Nanobody variants against an archaeal adenylyltransferase

The nanobody covered a mixed surface on nicotinamide-nucleotide adenylyltransferase from Aeropyrum pernix: a helix bearing hydrophobic side chains, several polar loops, and a helical stretch rich in arginine. All structures and binding effects described here were computed, not measured.

Target sequence: MKRLLVVGRFQPPHLGHLHTIKWALGRAEEVIVVVGSAQESYTLENPMTAGERVHALRLMLEELDDWCRRLMIAPVPDIAMNKVWVQYLKMLLPPFDGVVSGNELVLMLFEDMGLAALRPPMFRRGECSGTRIRRLMASGESGWEDCLHPQVRRYVEEIGLPERLRRLQEMR

Starting binder sequence: QLQLVESGGGLVQAGGSMRLSCAASRNLNNAEMGWHRQAPGKQRELVAKIEDGETDYADSVKGRFTISRDNTKNTVYLQMNSLKVEDTAVYYCAALNPLGVIGYWGQGTQVTVSS

In silico complex, binder last:
Amino acid sequence: MKRLLVVGRFQPPHLGHLHTIKWALGRAEEVIVVVGSAQESYTLENPMTAGERVHALRLMLEELDDWCRRLMIAPVPDIAMNKVWVQYLKMLLPPFDGVVSGNELVLMLFEDMGLAALRPPMFRRGECSGTRIRRLMASGESGWEDCLHPQVRRYVEEIGLPERLRRLQEMR
Amino acid sequence: QLQLVESGGGLVQAGGSMRLSCAASRNLNNAEMGWHRQAPGKQRELVAKIEDGETDYADSVKGRFTISRDNTKNTVYLQMNSLKVEDTAVYYCAALNPLGVIGYWGQGTQVTVSS
């Protein structure tokens, strides 16, 4: 295929995301990493800004062969219209042939539009999910660090993401 | 089209228990699923959510409510214990993509807690 999407919030980017992106690069010439909910930041569910997420993704992905030619990172704001979400992506992104996702709702939306919908192998899903990583950070627990690429781990510590999440939890 | 159908609501005495079910017409095992509620005159609020075995709860229900999922039945449950009058609301099942943009909602089921 020419171009496939990998869609997520990347809050933070983790090794499961890296595995999915690498798997997608085996099936298309180019991959667009779509950073969703780009307007959201400083909440328990979306603690990082879109800029922070784009930077963390670059740190994680710059080790990949030919990453400048084969990867695009595109922040995309939300819309509140389920039926037009794929058409919205078509307005904002270069032409694409489909999506790579482990999320059945995302796959359904692409299939319903007649686009390719590919299920990647899941990497440590019960251990390294974004929801679990954020929960552990917010509680001050360990166990999230090995779910992150070393450069992403250093970056999230540098911007104080665990402390940010703890403060947001306290404001609940 | 994806359909979410809630069941199990009704009238219950304060201190009682109730279990809500949400059946999905398609496989949603890797999607974020959740329960929201809307009390009369109030905004809809998140009650509980589950993604890939990880759960989260609103502070007002923590320790009393449990969300769970049966992947073989495409069904999400909300076990509600120690019910209070303030838990009275219409309860909605929801499916969200990981972007938080796209939500599918059930029609809702009424839960009424009497004193």

Numbering is sequential along each chain and follows no antibody scheme. Each variant was made from, and compared with, the best design so far, called the incumbent. Replacements were always in the binder.

The first variant changed Arg26 to Lys in CDR1 and Glu54 to Arg in CDR2. Arg26 had touched target Met108 and paired with Glu111, while Glu54 had lain against target Thr131 and Arg132 and formed a salt bridge with Arg135. The variant scored far below the starting design. No reliable pose emerged, although placing a positive charge among the target's arginines plausibly caused repulsion.

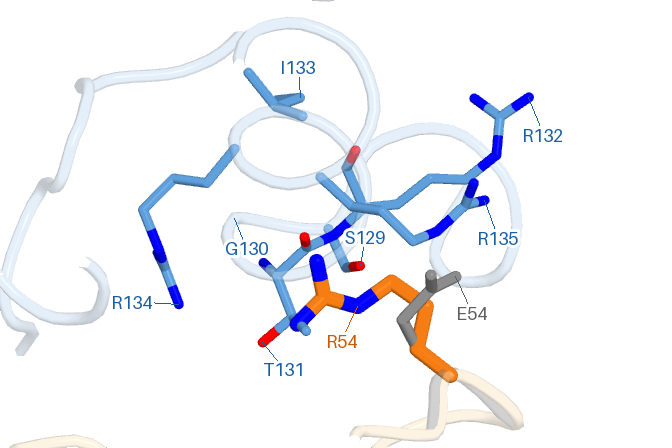
Glu54 to Arg is overlaid on the earlier pose near target Arg132 and Arg135, with the old side chain gray, the new one orange and target residues blue. Dashes in these pictures mark polar contacts in a single prediction; the text follows the consensus of the predictions, so the two can differ.

Glu54 to Ile was next combined with Leu99 to Phe in CDR3. Glu54 had paired with target Arg135, and Leu99 had rested against target Gly36 and Trp85. The combination was predicted to be roughly neutral and was not kept. Ile54 gave up the salt bridge, whereas the larger Phe99 additionally reached target Val7 and Gly8, so a loss and a gain may have cancelled.

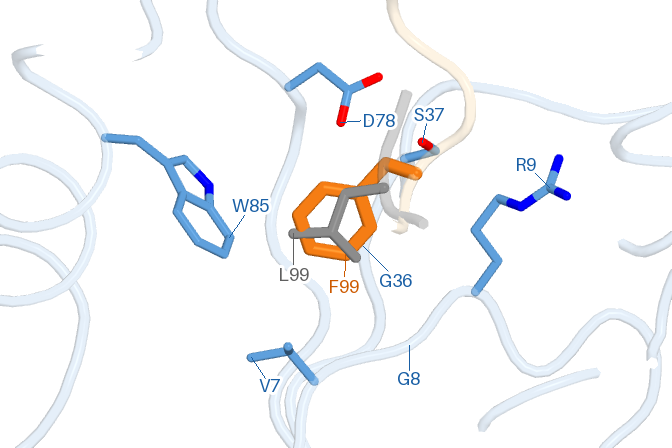
Leu99 to Phe is shown among target Val7, Gly8, Gly36 and Trp85.

Another variant changed Asn30 to Tyr and Pro98 to Ser. Asn30 had hydrogen-bonded to target Gly102 and Arg125, and Pro98 had touched target Val106 while its backbone bonded to Arg9. The predicted effect was negative. Tyr30 merely leaned on target Arg125, and Ser98 met target Asn103. Either the lost hydrogen bonds or the lost hydrophobic contact could have been responsible.

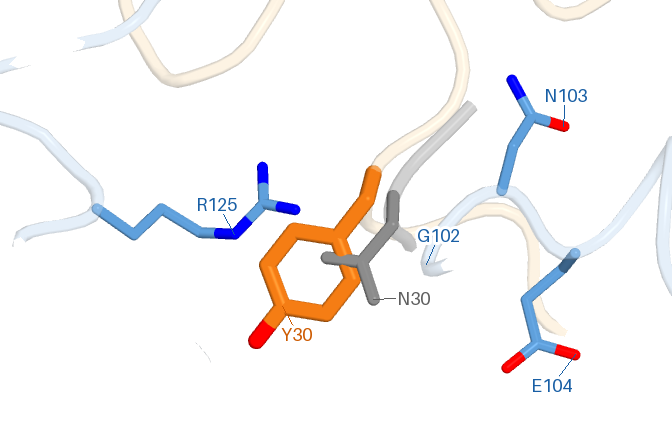
Asn30 to Tyr is shown beside target Gly102 and Arg125.

Asn27 to Pro and Tyr104 to Arg altered residues facing the hydrophobic helix, where Asn27 had met target Glu104 and Tyr104 had covered target Leu105 and Met108. This variant was inferior by the score. Pro27 only grazed its partner and Arg104 found no lasting contact, suggesting that a charged side chain was a poor substitute for a ring on this patch.

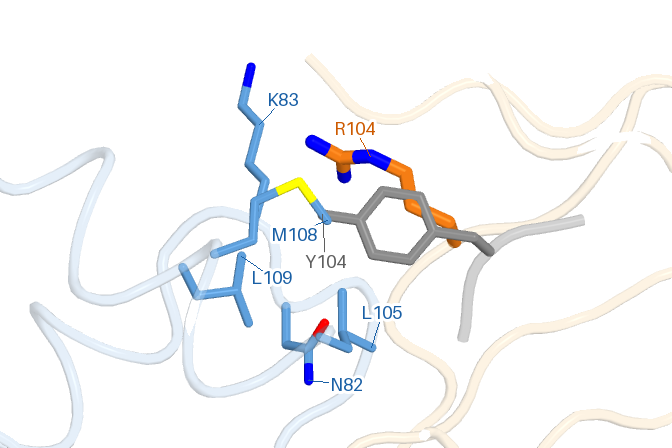
Tyr104 to Arg is shown near target Leu105, Met108 and Leu109.

Val101 to Lys came with Gly103 to Val. Val101 had touched target Asp78, and the backbone of Gly103 had hydrogen-bonded to target Asn82. The variant was predicted to bind better and became the incumbent. Lys101 formed salt bridges with target Glu40 and Asp78, while Val103 traded the backbone bond for contact with target Lys83. Complementing the acidic loops probably helped, though the replacements were not tested separately.

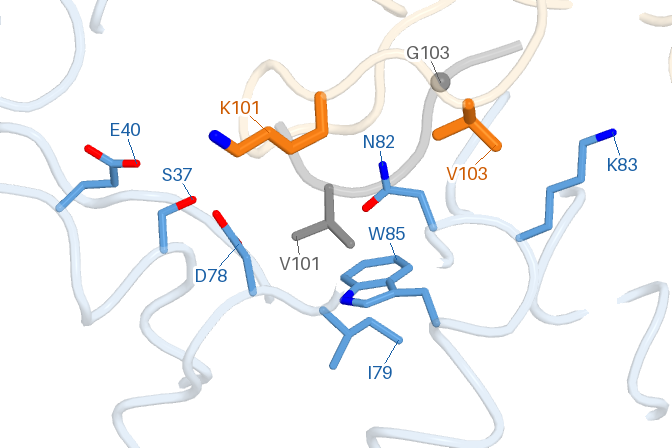
Val101 to Lys and Gly103 to Val are shown with target Glu40, Asp78, Asn82 and Lys83.

The next variant carried Asn29 to Phe and Lys101 to Val. Asn29 had shared a backbone hydrogen bond with target Glu104, and Lys101 had paired with target Glu40 and Asp78. Together the replacements were predicted to be deleterious. Phe29 only brushed target Glu104, and Val101 touched target Asp78 without any charge pairing, consistent with a useful role for the lysine.

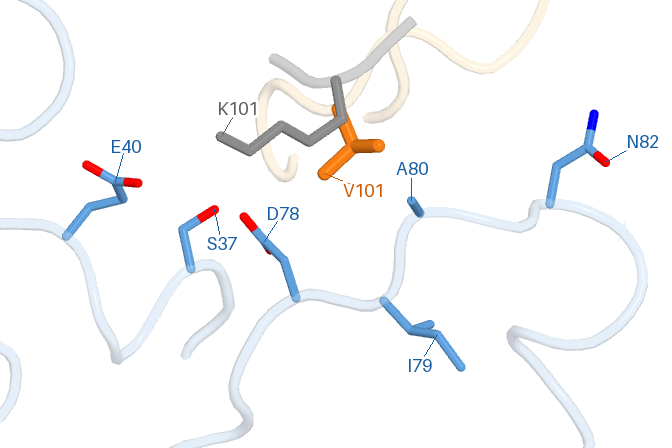
Lys101 to Val is shown near target Glu40 and Asp78.

Glu54 to Trp was tried with Leu96 to Trp. In this incumbent, Glu54 had paired with target Arg132 and Arg135, while Leu96 had scarcely reached target Leu105. The variant scored below the incumbent. Trp54 lay against both arginines and hydrogen-bonded to the backbone of target Gly126, but Trp96 gained nothing. The added bulk apparently did not make up for the salt bridges.

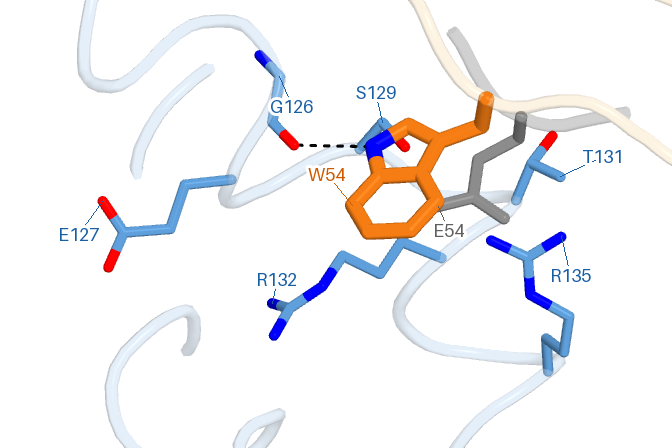
Glu54 to Trp is shown with target Gly126, Arg132 and Arg135.

Leu28 to Tyr and Pro98 to Phe replaced residues that had rested on target Leu105 and Val106, respectively. The predicted effect was strongly negative. The complex could not be modelled with confidence, so crowding by the larger rings remained only a possible explanation.

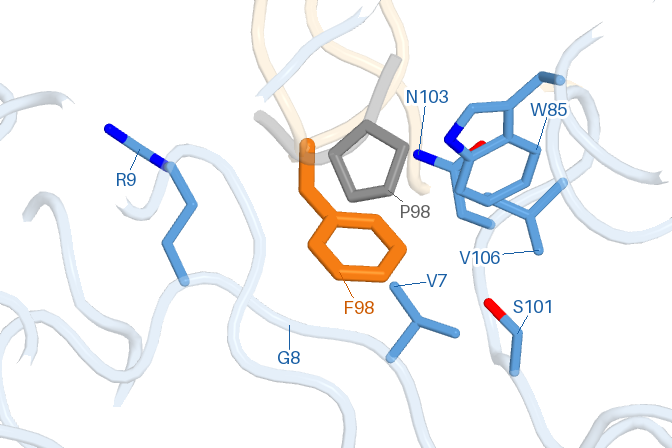
Pro98 to Phe is shown with target Trp85, Asn103 and Val106.

Glu32 to Asp accompanied Val103 to Gln. Glu32 had lacked a steady partner, and Val103 had touched target Lys83. This variant was superior by the score, and both replacements were carried forward. Asp32 only skimmed target Asn103, but Gln103 hydrogen-bonded to the backbone of target Asn82 and reached Leu105 and Leu109. Glutamine's length and polar tip may have suited this junction of loop and helix. Elsewhere, binder Glu51 gained a salt bridge with target Arg9, while binder Pro98 lost its bond to that arginine and binder Asp52 its salt bridge with target Arg125.

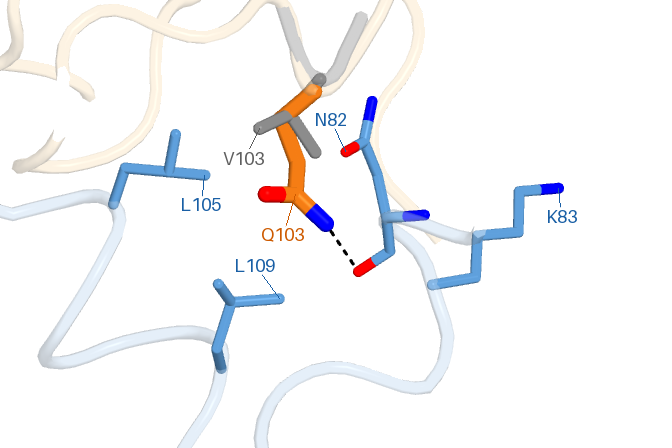
Val103 to Gln is shown among target Asn82, Lys83, Leu105 and Leu109.

Pro98 to Ile was then paired with Gln103 to Gly. Pro98 had sat against target Trp85 and Val106, and Gln103 had spanned target Asn82, Leu105 and Leu109. The variant was predicted to bind worse. Ile98 contacted target Val7, Asn103 and Val106 but not Trp85, while Gly103 offered only a backbone bond to target Asn82. Losing glutamine's packing or proline's rigidity could have explained the decline.

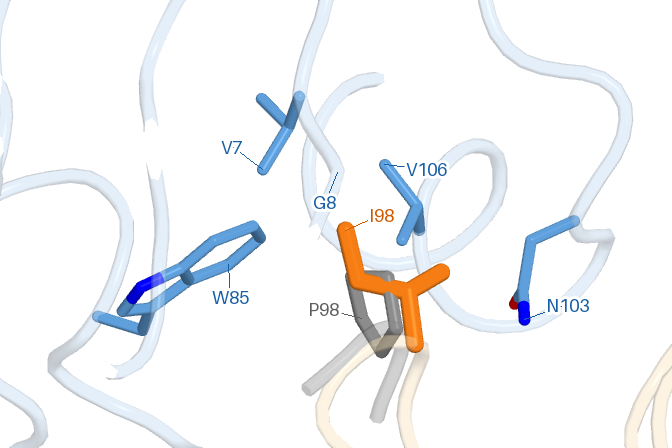
Pro98 to Ile is shown near target Val7, Trp85, Asn103 and Val106.

Another variant changed Thr55 to Asp and Ile102 to Val. Thr55 had made no persistent contact, and Ile102 had bonded through its backbone to target Asn82. The variant scored above the incumbent and took its place. Asp55 still had no steady partner and Val102 kept the same bond, so the contacts did not explain the gain.

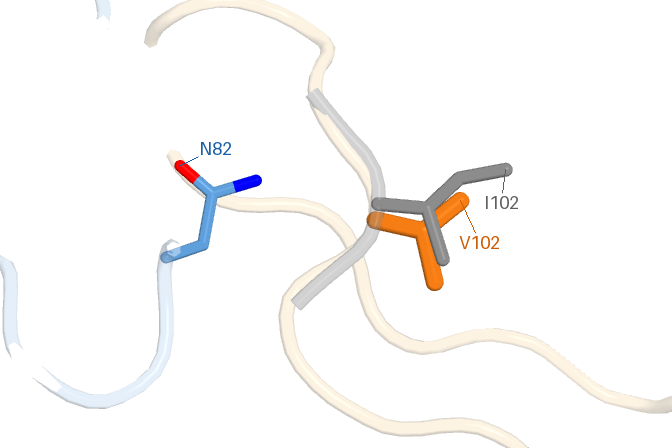
Ile102 to Val is shown beside target Asn82.

Asn30 to Glu and Ala31 to Gln altered neighbours that had only lightly touched the target, Asn30 around Gly102 and Arg125, and Ala31 around Glu104. The result was far inferior by the score. Glu30 paired with target Arg125, and Gln31 hydrogen-bonded to the backbones of target Glu104 and Leu105. However, binder Arg26, Asn27 and Leu28 all lost contacts, suggesting that the longer side chains displaced CDR1.

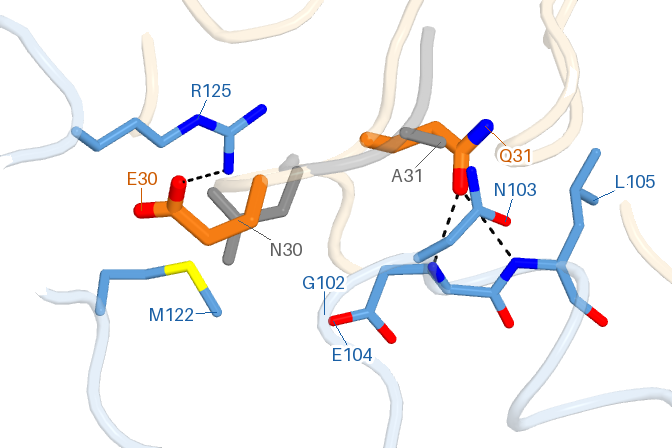
Asn30 to Glu and Ala31 to Gln are shown with target Glu104, Leu105 and Arg125.

Leu28 to His came with Gln103 to His. Both old residues had contacted target Leu105, and Gln103 had also engaged target Asn82 and Leu109. The pair was predicted to be strongly deleterious. His103 retained those latter contacts, while His28 just grazed target Glu104. Neither histidine covered target Leu105, which may have been the costly loss.

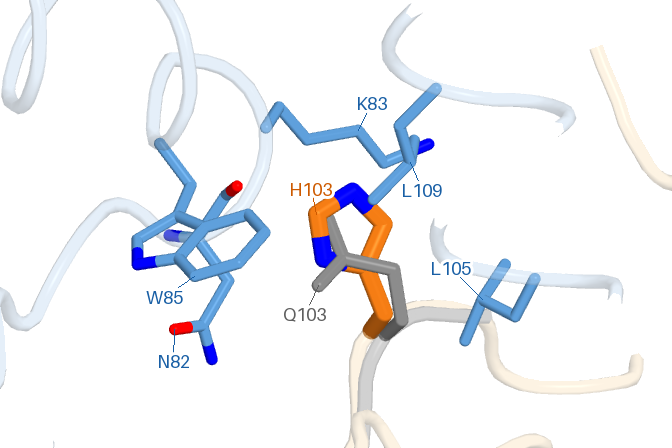
Gln103 to His is shown near target Asn82, Leu105 and Leu109.

Glu54 to Asn was combined with Leu99 to His. Glu54 had touched target Thr131 and paired with Arg135, and Leu99 had rested on target Gly36. The predicted effect was negative. Asn54 kept only the threonine contact. His99 added a hydrogen bond to target Asp78 as binder Lys101 lost its salt bridge there, so the two may have competed for one partner.

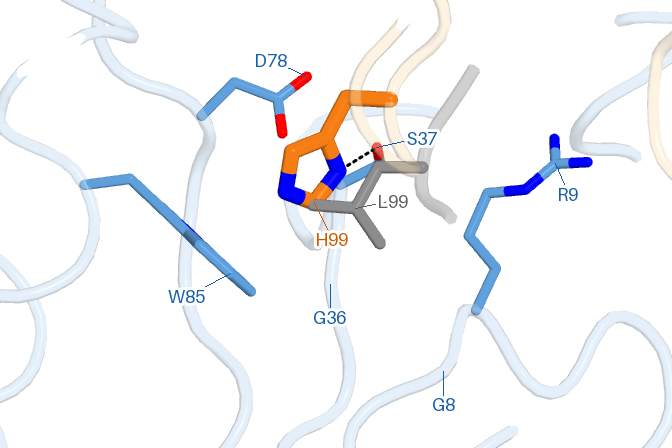
Leu99 to His is shown beside target Gly36 and Asp78.

Arg26 to Val was tried with Glu54 to Tyr. Arg26 had lain on target Met108 and paired with Glu111 and Asp112, while Glu54 had paired with target Arg135. The variant was predicted to bind worse. Val26 hardly reached the methionine, and Tyr54 lay against target Thr131, Arg132 and Arg135. The lost salt bridges probably outweighed the added packing.

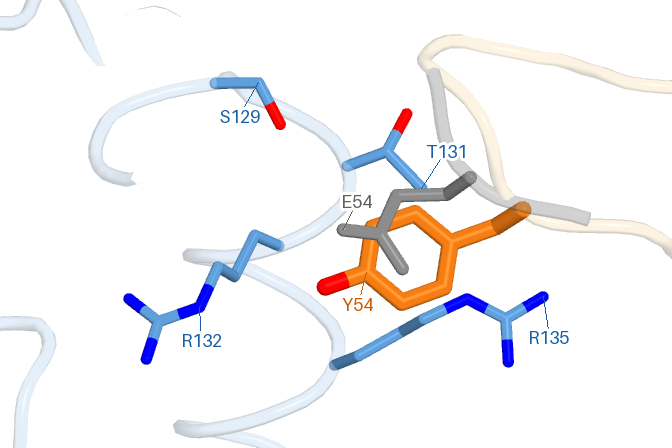
Glu54 to Tyr is shown with target Thr131, Arg132 and Arg135.

The best design overall carried Glu32 to Asp, Thr55 to Asp, Val101 to Lys, Ile102 to Val and Gly103 to Gln. It scored far above the starting design, and its interface was predicted with confidence.

Final binder sequence: QLQLVESGGGLVQAGGSMRLSCAASRNLNNADMGWHRQAPGKQRELVAKIEDGEDDYADSVKGRFTISRDNTKNTVYLQMNSLKVEDTAVYYCAALNPLGKVQYWGQGTQVTVSS

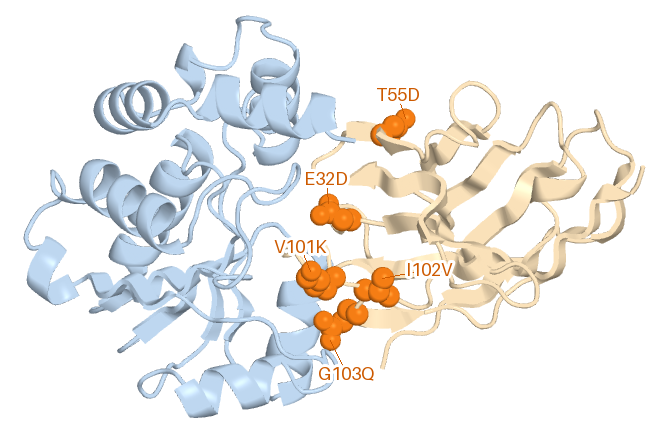
The final complex is shown with the target pale blue, the binder pale orange and side chains differing from the start as orange spheres.

Because replacements always came in pairs, preferences at single positions remained inferences. The predictions favored covering target Leu105, Val106, Met108 and Leu109 with the binder's hydrophobic Leu28, compact Pro98 and aromatic Tyr104, joined by Gln103, which also hydrogen-bonded to the backbone of target Asn82. Binder position 99 appeared to suit a hydrophobic side chain, either leucine or phenylalanine.

Around that patch, the predictions favored complementary charges: binder Arg26 facing target Glu111 and Asp112, binder Lys101 facing target Asp78, and binder Glu54 facing target Arg135, although isoleucine at 54 was tolerated alongside Phe99. In the binder, they argued against a positive charge at 54 or 104, replacing Leu28 or Pro98, and enlarging CDR1 residues 29 to 31, where new contacts could come at the expense of existing ones.